# Designing an antibody Fv against a phosphotransferase enzyme

The target is a phosphotransferase enzyme from Enterobacteriaceae: MMKKILVACGTGMSTSTMIAQKLQDFLAEQGIAATTAQCCLNEIPLNCNGMDLIVTSMRTHSDYGIPTLNGAALLTGITTTH

The starting Fv, numbered sequentially along each chain: VH: QVQLQESGPGLVKPSETLSLTCTVSGGSISSSRNSRGWIRQPPGKGLEWIGSIFAGFIKTYNPSLKSRVTISVDTSKNQFSLKMNSMTAADTAVYYCARNHDRSGDDEDYDDWGALEYWGQGTLVTVSS VL: QSALTQPPSVSGAPGQRVAISCTGSSANNFEEAGVHWYQQLPRTAPKLLIYGDDKRPSGVPDRFSGSQSGTSASLVITGLQPEDEADYFCQSEENNGFSVVFGTGTKVTVL

Folding the sequences together gives this model.
Amino acid sequence: MMKKILVACGTGMSTSTMIAQKLQDFLAEQGIAATTAQCCLNEIPLNCNGMDLIVTSMRTHSDYGIPTLNGAALLTGITTTH
Amino acid sequence: QVQLQESGPGLVKPSETLSLTCTVSGGSISSSRNSRGWIRQPPGKGLEWIGSIFAGFIKTYNPSLKSRVTISVDTSKNQFSLKMNSMTAADTAVYYCARNHDRSGDDEDYDDWGALEYWGQGTLVTVSS
Amino acid sequence: QSALTQPPSVSGAPGQRVAISCTGSSANNFEEAGVHWYQQLPRTAPKLLIYGDDKRPSGVPDRFSGSQSGTSASLVITGLQPEDEADYFCQSEENNGFSVVFGTGTKVTVL
């Protein structure tokens, strides 16, 4: 089943693209097919319907009713398994 | 309220596979919003995280154990399981299952998903011939 | 993966204040990942004591408090009581956001 993931950035869209790519690489290593969409943090309520996961670029302060992870660490590049 | 109980063998022979199951009971806690994990503690030593499942599909593992560990979930039985291959004496430990803090509205910081509020009682697994 | 560094032991007399430090490496960012604390009484499972740096679950006395400054975190026990004699562990994540790490553990002794 294809997972639908919303990647949200608090400061701009360029970092969410890096998070989305690293997340897709991480999930592909586990054999999980996923698609990503991107938005700003304040747009999450408009974009989260139907998503399986939200990944943010920073600690969040809101409950969106969908599982949410802080993906800030993915921006540092320390997480590569190669 | 929410209770976790480990089950499985207490004795495993060297080179064999450990298989443990954690049964979650006493609640209406949705599996899709929870992180569930396995932690071990060798006698007299500290806690070592083995791996977790978040959101029902994201599996993360301690890099030092990843090559021989599999965690799975059975949502219909409210259970999750640990398999660890190639057991050695160094793997003798108390094995705990745990589940994250409920997100509920009793605080404003939702990203506390990593905190493990519910723990099983632990089960000693001894690796011996 | 490296455990978070904690002192092996701290001690205090009843009523005193003790502090337990928790220090990460360059692989950790406590500001982004958060820090959680567990109390483990002898022969029992760990119990969540502090989560999200400074929050107490229901039932945890307010003499337990936590803080962090991005590179280190601290658990403070004021009004130390004999039942506080236990092992204490911090927990955070490595910078991949998905890899959990515990501290080395601190034994608190009440004199």

Binding was never measured; every structure and outcome here is a computed prediction.

## Trial 1: VL D53→N

With VL D53→N in CDR-L2, predicted binding is essentially unchanged. The aspartate forms a salt bridge with R59 in a target loop, while the neutral amide finds no stable partner. The bridge appears dispensable, perhaps because other acidic residues lie nearby. The starting design remains the incumbent, the best so far.

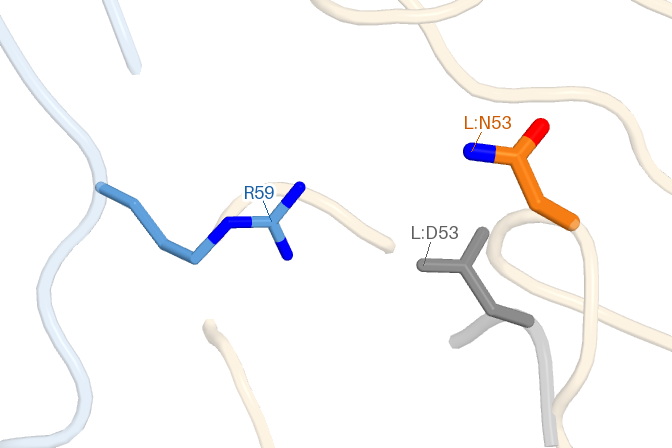
VL D53→N near target R59, with the old side chain gray, the new one orange and target residues blue. Dashes in these pictures mark polar contacts in a single prediction; the text counts only contacts that most of the models share.

## Trial 2: VL G52→A and VL F98→Y

Pairing VL G52→A with VL F98→Y leaves the modelled interaction about as strong. Position 52 only grazes target R59 either way. In CDR-L3, tyrosine keeps phenylalanine's packing on target L69 and L74, loses F26, and adds A73 and a hydrogen bond to the N70 backbone. These changes may offset one another, and neither mutation is kept.

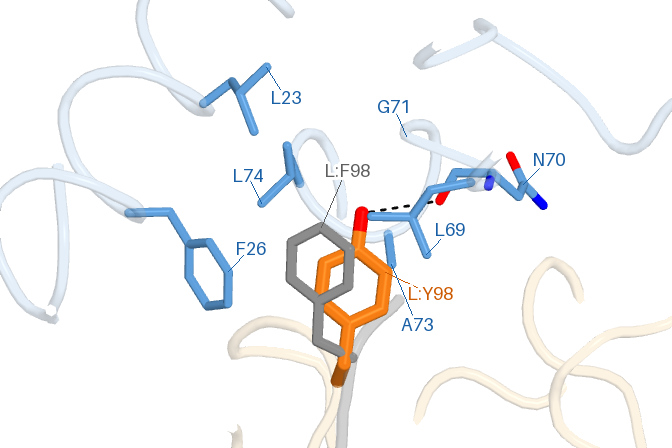
VL F98→Y among target residues including F26, L69, N70, A73 and L74.

## Trial 3: VH K59→G

VH K59→G in CDR-H2 sharply reduces predicted binding. The lysine's backbone hydrogen-bonds to target Q30, but the variant cannot be placed reliably. Glycine could make that same bond, so the contacts alone do not explain the loss; added flexibility may unsettle the loop. Lysine stays.

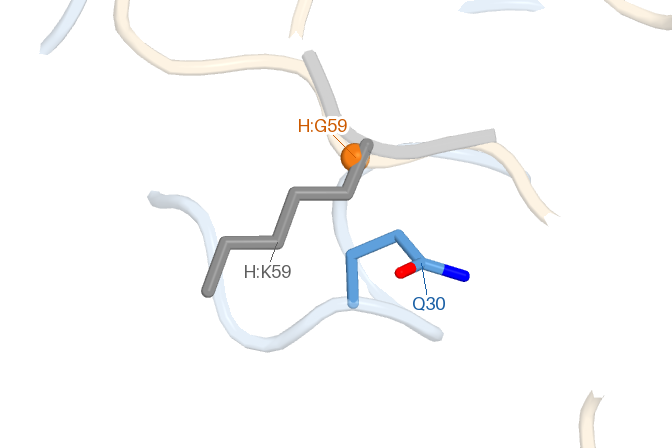
VH K59→G beside target Q30.

## Trial 4: VH F57→W and VH K59→R

Together, VH F57→W and VH K59→R improve predicted binding. Tryptophan retains phenylalanine's contacts with target K3, I32 and L53 and extends to L27 and D52, while arginine preserves the backbone bond to Q30. The larger ring plausibly covers more of this partly hydrophobic patch between helix and strand, though the two effects cannot be separated. This variant becomes the incumbent.

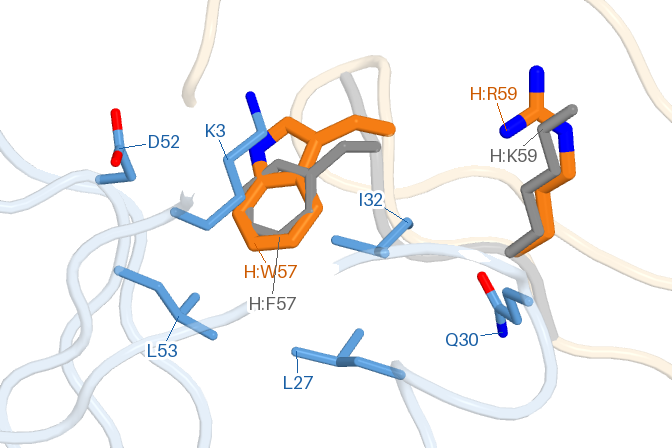
VH F57→W and VH K59→R with target K3, L27, Q30, I32, D52 and L53.

## Trial 5: VH S104→H and VL G34→E

Combining VH S104→H with VL G34→E makes little difference to predicted binding. Neither residue at VH 104 in CDR-H3 engages the target consistently. The CDR-L1 glutamate rests against target R59, which glycine only brushed, but forms no salt bridge, and VL E31 loses its backbone bond to that arginine. The incumbent stands.

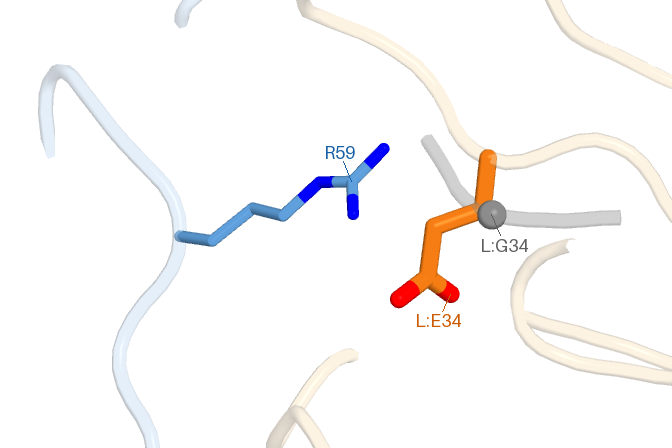
VL G34→E beside target R59.

## Trial 6: VH W57→N

After VH W57→N, the modelled interaction gets far weaker. Tryptophan spans target K3, L27, I32, D52 and L53, whereas the asparagine variant has no dependable binding arrangement. A small polar amide probably cannot replace the broad nonpolar surface that either aromatic ring supplies. Tryptophan is retained.

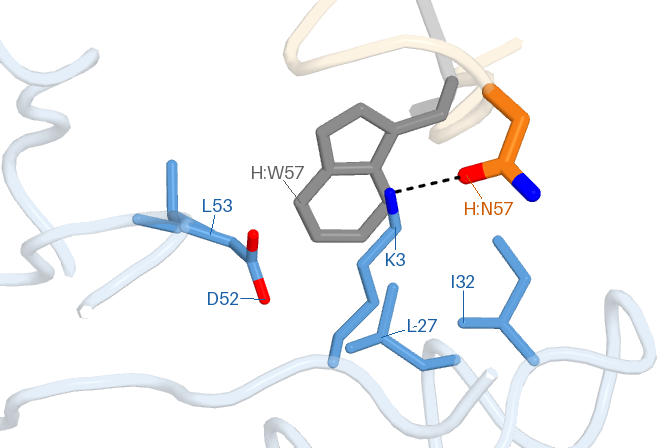
VH W57→N with target K3, L27, I32, D52 and L53.

## Trial 7: VH F54→D and VH Y110→I

The variant carrying VH F54→D and VH Y110→I is predicted to bind much more weakly. In the incumbent, VH F54 of CDR-H2 lies against target L53, P67 and L69. VH Y110 of CDR-H3 contacts target S62 and D63 and bonds backbone to backbone with T60.

The variant's position on the target is uncertain. Putting a charge against nonpolar residues is probably costly, but losing the tyrosine may matter too. Both mutations are discarded.

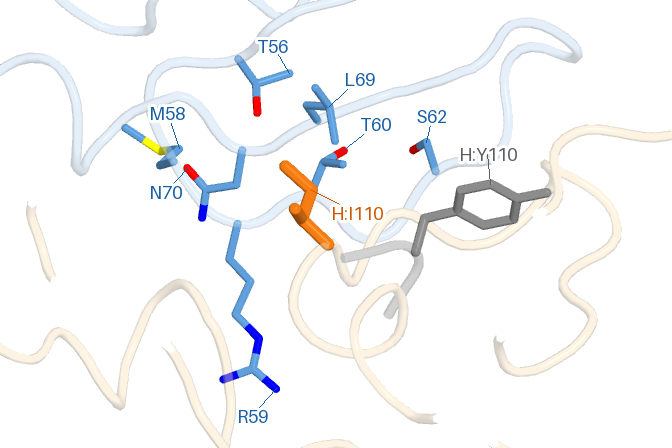
VH Y110→I, with the variant laid onto the earlier design's pose, near target residues including R59, T60 and S62.

## Trial 8: VL D53→N

On the present incumbent, VL D53→N leaves predicted binding about the same. The salt bridge to target R59 gives way to a glancing contact. That ion pair thus looks optional in two backgrounds, although aspartate stays.

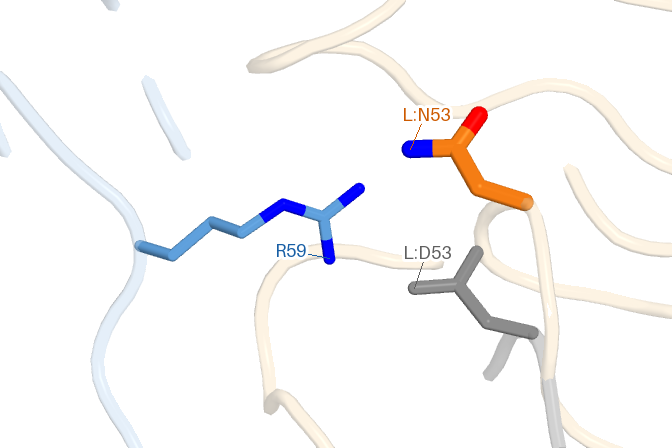
VL D53→N beside target R59.

## Trial 9: VH E108→S and VL A33→L

With VH E108→S and VL A33→L, the Fv is predicted to bind more tightly. In CDR-H3, serine gives up glutamate's backbone bond to target H61. In CDR-L1, leucine reaches target N70, A72 and A73, where alanine had no lasting contact. VL N96 and G97 also gain backbone bonds to the backbone of target A73.

The small helical alanines plausibly leave room for a larger hydrophobic partner, though neither mutation is tested alone. Both enter the incumbent.

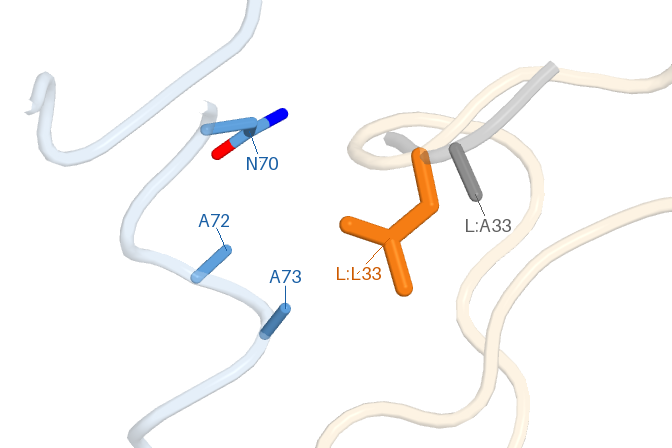
VL A33→L with target N70, A72 and A73.

## Trial 10: VL N96→F

Predicted binding falls steeply with VL N96→F in CDR-L3. The backbone bond to target A73 is replaced by ring packing on L23, F26 and L74. The binder shifts, separating VH W57 from target L27 and VH I58 from target F26 and L53. Accommodating the ring seems to cost more than its contacts return, so asparagine remains.

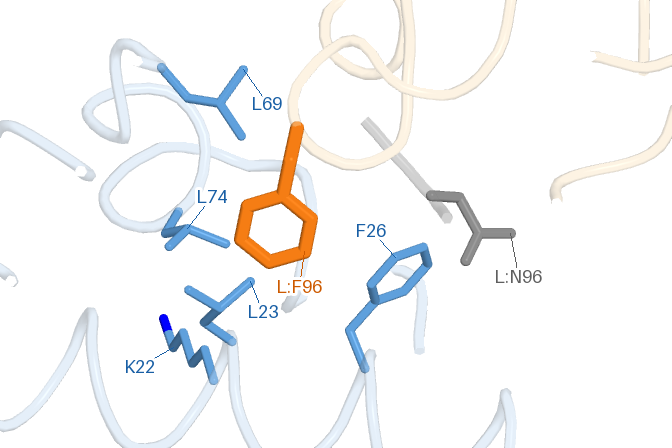
VL N96→F, with the old binder laid onto the new pose, near target K22, L23, F26, L69 and L74.

## Trial 11: VL E31→D

VL E31→D in CDR-L1 has no clear effect on predicted binding. Both residues hydrogen-bond to target R59 through their backbone, which may explain why a shorter side chain is tolerated. Added polar contacts from CDR-H3 bring no net benefit, and glutamate is kept.

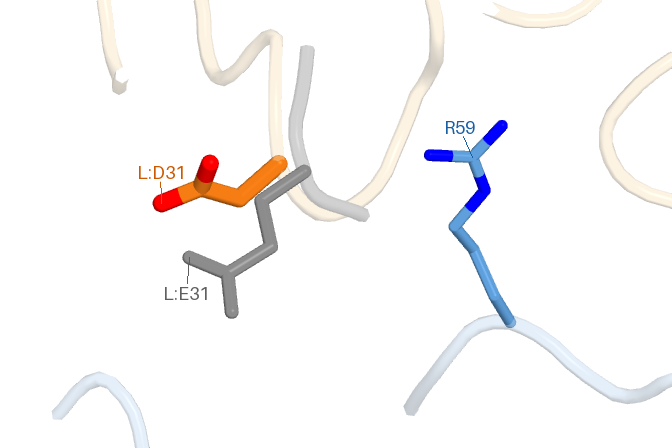
VL E31→D next to target R59.

## Trial 12: VH I58→L and VL F98→L

Introducing VH I58→L and VL F98→L weakens the modelled interaction. Isoleucine in CDR-H2 sits against target F26 and L53, while leucine only skims F26, L27 and L69. At VL 98, leucine keeps target F26 but loses L69, A73 and L74. All these side chains are hydrophobic, so shape probably matters at one or both sites. The incumbent holds.

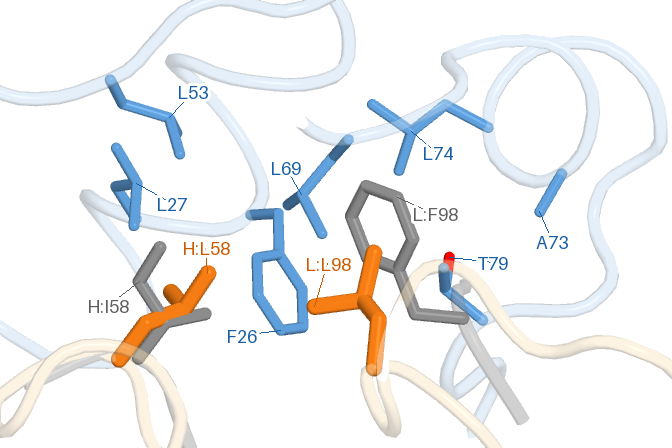
VL F98→L and VH I58→L with target residues including F26, L53, L69, A73 and L74.

## Trial 13: VH R33→Y and VH D111→N

Predicted binding is reduced by the combination of VH R33→Y and VH D111→N. In CDR-H1, tyrosine keeps contact with target P67 and adds I66 and G65, including a hydrogen bond to the G65 backbone, but forfeits arginine's salt bridge to D63. In CDR-H3, asparagine loses aspartate's packing and backbone bond with target T60.

VL L33 also loses target A72 and A73. The new contacts apparently fail to offset these losses, and neither mutation is adopted.

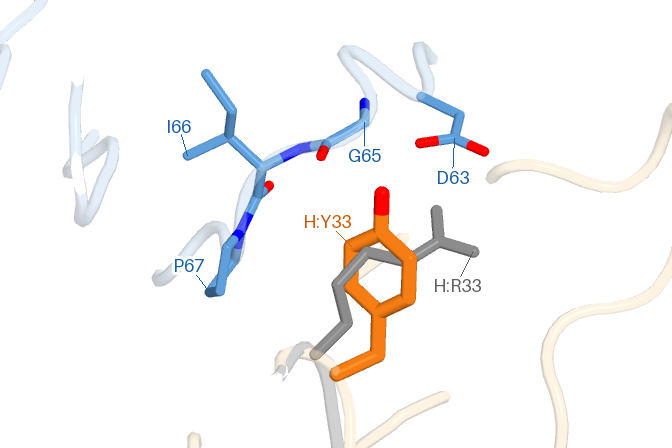
VH R33→Y with target D63, G65, I66 and P67.

## Trial 14: VH F54→Y and VH I58→M

With VH F54→Y and VH I58→M, the Fv is predicted to bind more weakly. Phenylalanine packs against target P67 and L69, but tyrosine retains only a faint contact with L69. Methionine keeps target F26 and exchanges L53 for L27. The hydroxyl may suit this nonpolar surface poorly, or methionine may fit less well than branched isoleucine. Both are dropped.

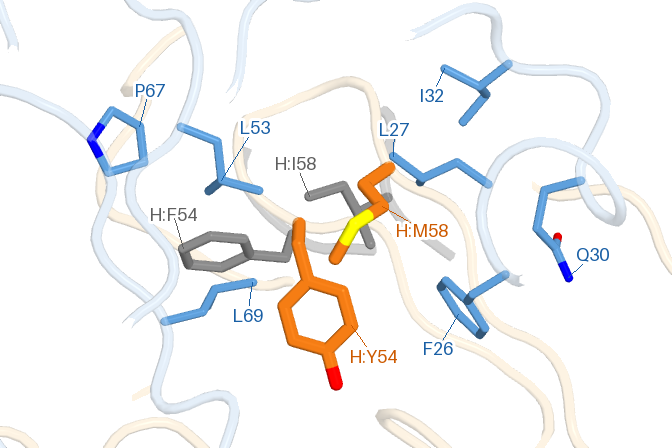
VH I58→M and VH F54→Y with target residues including F26, L27, L53, P67 and L69.

## Trial 15: VL E31→K and VL N96→L

The modelled interaction gets much weaker with VL E31→K and VL N96→L. Lysine keeps the backbone bond to target R59, though it brings a like charge nearby. Leucine contacts target L74 and loses the backbone bond to A73. The binder shifts again, costing CDR-H2 contacts with target L27, P67 and L69.

The resemblance to trial 10 points toward position 96, but lysine may contribute. The incumbent is unchanged.

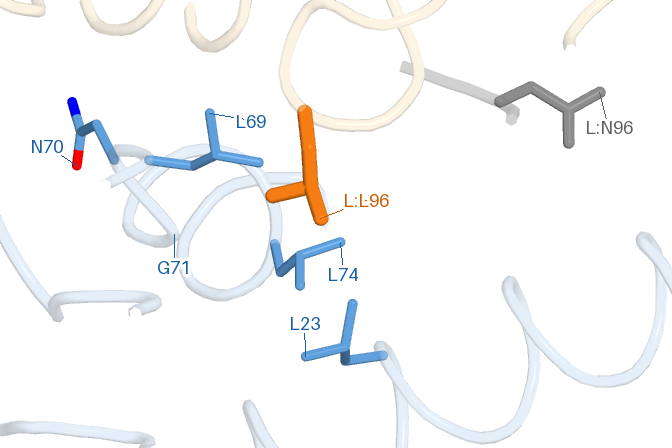
VL N96→L, with the old binder laid onto the new pose, near target L23, L69, N70, G71 and L74.

## Trial 16: VL N95→K

VL N95→K in CDR-L3 strengthens the modelled interaction. Asparagine's backbone bond to target T76 gives way to packing on L75, plausibly through lysine's long hydrocarbon stem. Elsewhere, VH D109 gains a salt bridge and VL F30 a backbone bond to target R59, and VH Y110 regains its backbone bond to T60, so the benefit may be partly indirect. This variant becomes the incumbent.

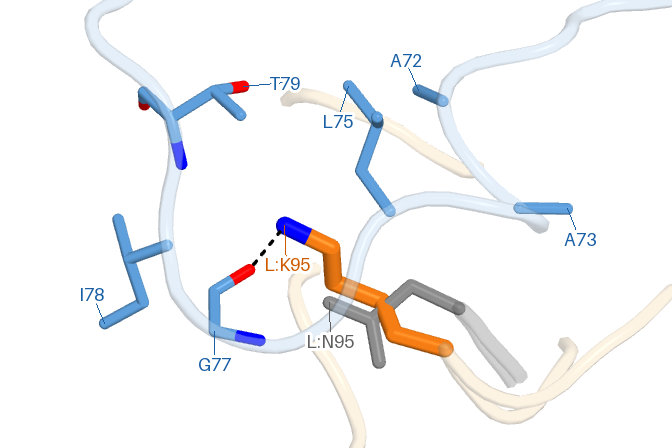
VL N95→K with target residues including A73, L75 and I78.

## What the target wants from a binder

The best design carries VH F57→W, K59→R and E108→S with VL A33→L and N95→K. It is predicted to bind far more tightly than the start, with a confidently modelled interface.

Its sequence is: VH: QVQLQESGPGLVKPSETLSLTCTVSGGSISSSRNSRGWIRQPPGKGLEWIGSIFAGWIRTYNPSLKSRVTISVDTSKNQFSLKMNSMTAADTAVYYCARNHDRSGDDSDYDDWGALEYWGQGTLVTVSS VL: QSALTQPPSVSGAPGQRVAISCTGSSANNFEELGVHWYQQLPRTAPKLLIYGDDKRPSGVPDRFSGSQSGTSASLVITGLQPEDEADYFCQSEEKNGFSVVFGTGTKVTVL

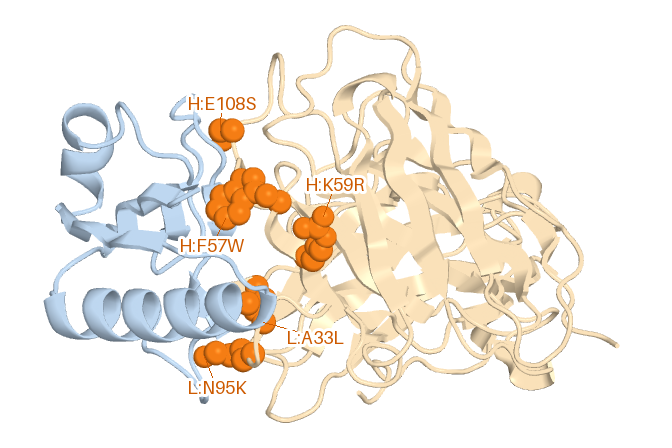
The final complex, with the target pale blue, the binder pale orange and side chains that differ from the start as orange spheres.

The predictions favor closely fitted nonpolar side chains on the surface around target F26, L27, I32, L53, P67 and L69. That means a large aromatic at VH 57 and, on evidence from paired mutations, phenylalanine at VH 54, isoleucine at VH 58 and an aromatic at VL 98. Lysine or arginine suits VH 59, whose backbone meets target Q30.

Along target A72 to L75, the favored combination is leucine at VL 33, lysine at VL 95 and asparagine at VL 96, whose backbone bonds to A73. At the target loop from R59 to D63, the predictions support keeping VH R33, Y110 and D111, although none is tested alone. The salt bridge from VL D53 appears optional.

The predictions disfavor glycine at VH 59, a small polar residue at VH 57, bulky hydrophobes at VL 96 and probably a charge at VH 54. New contacts seem to help only when the rest of the interface stays seated.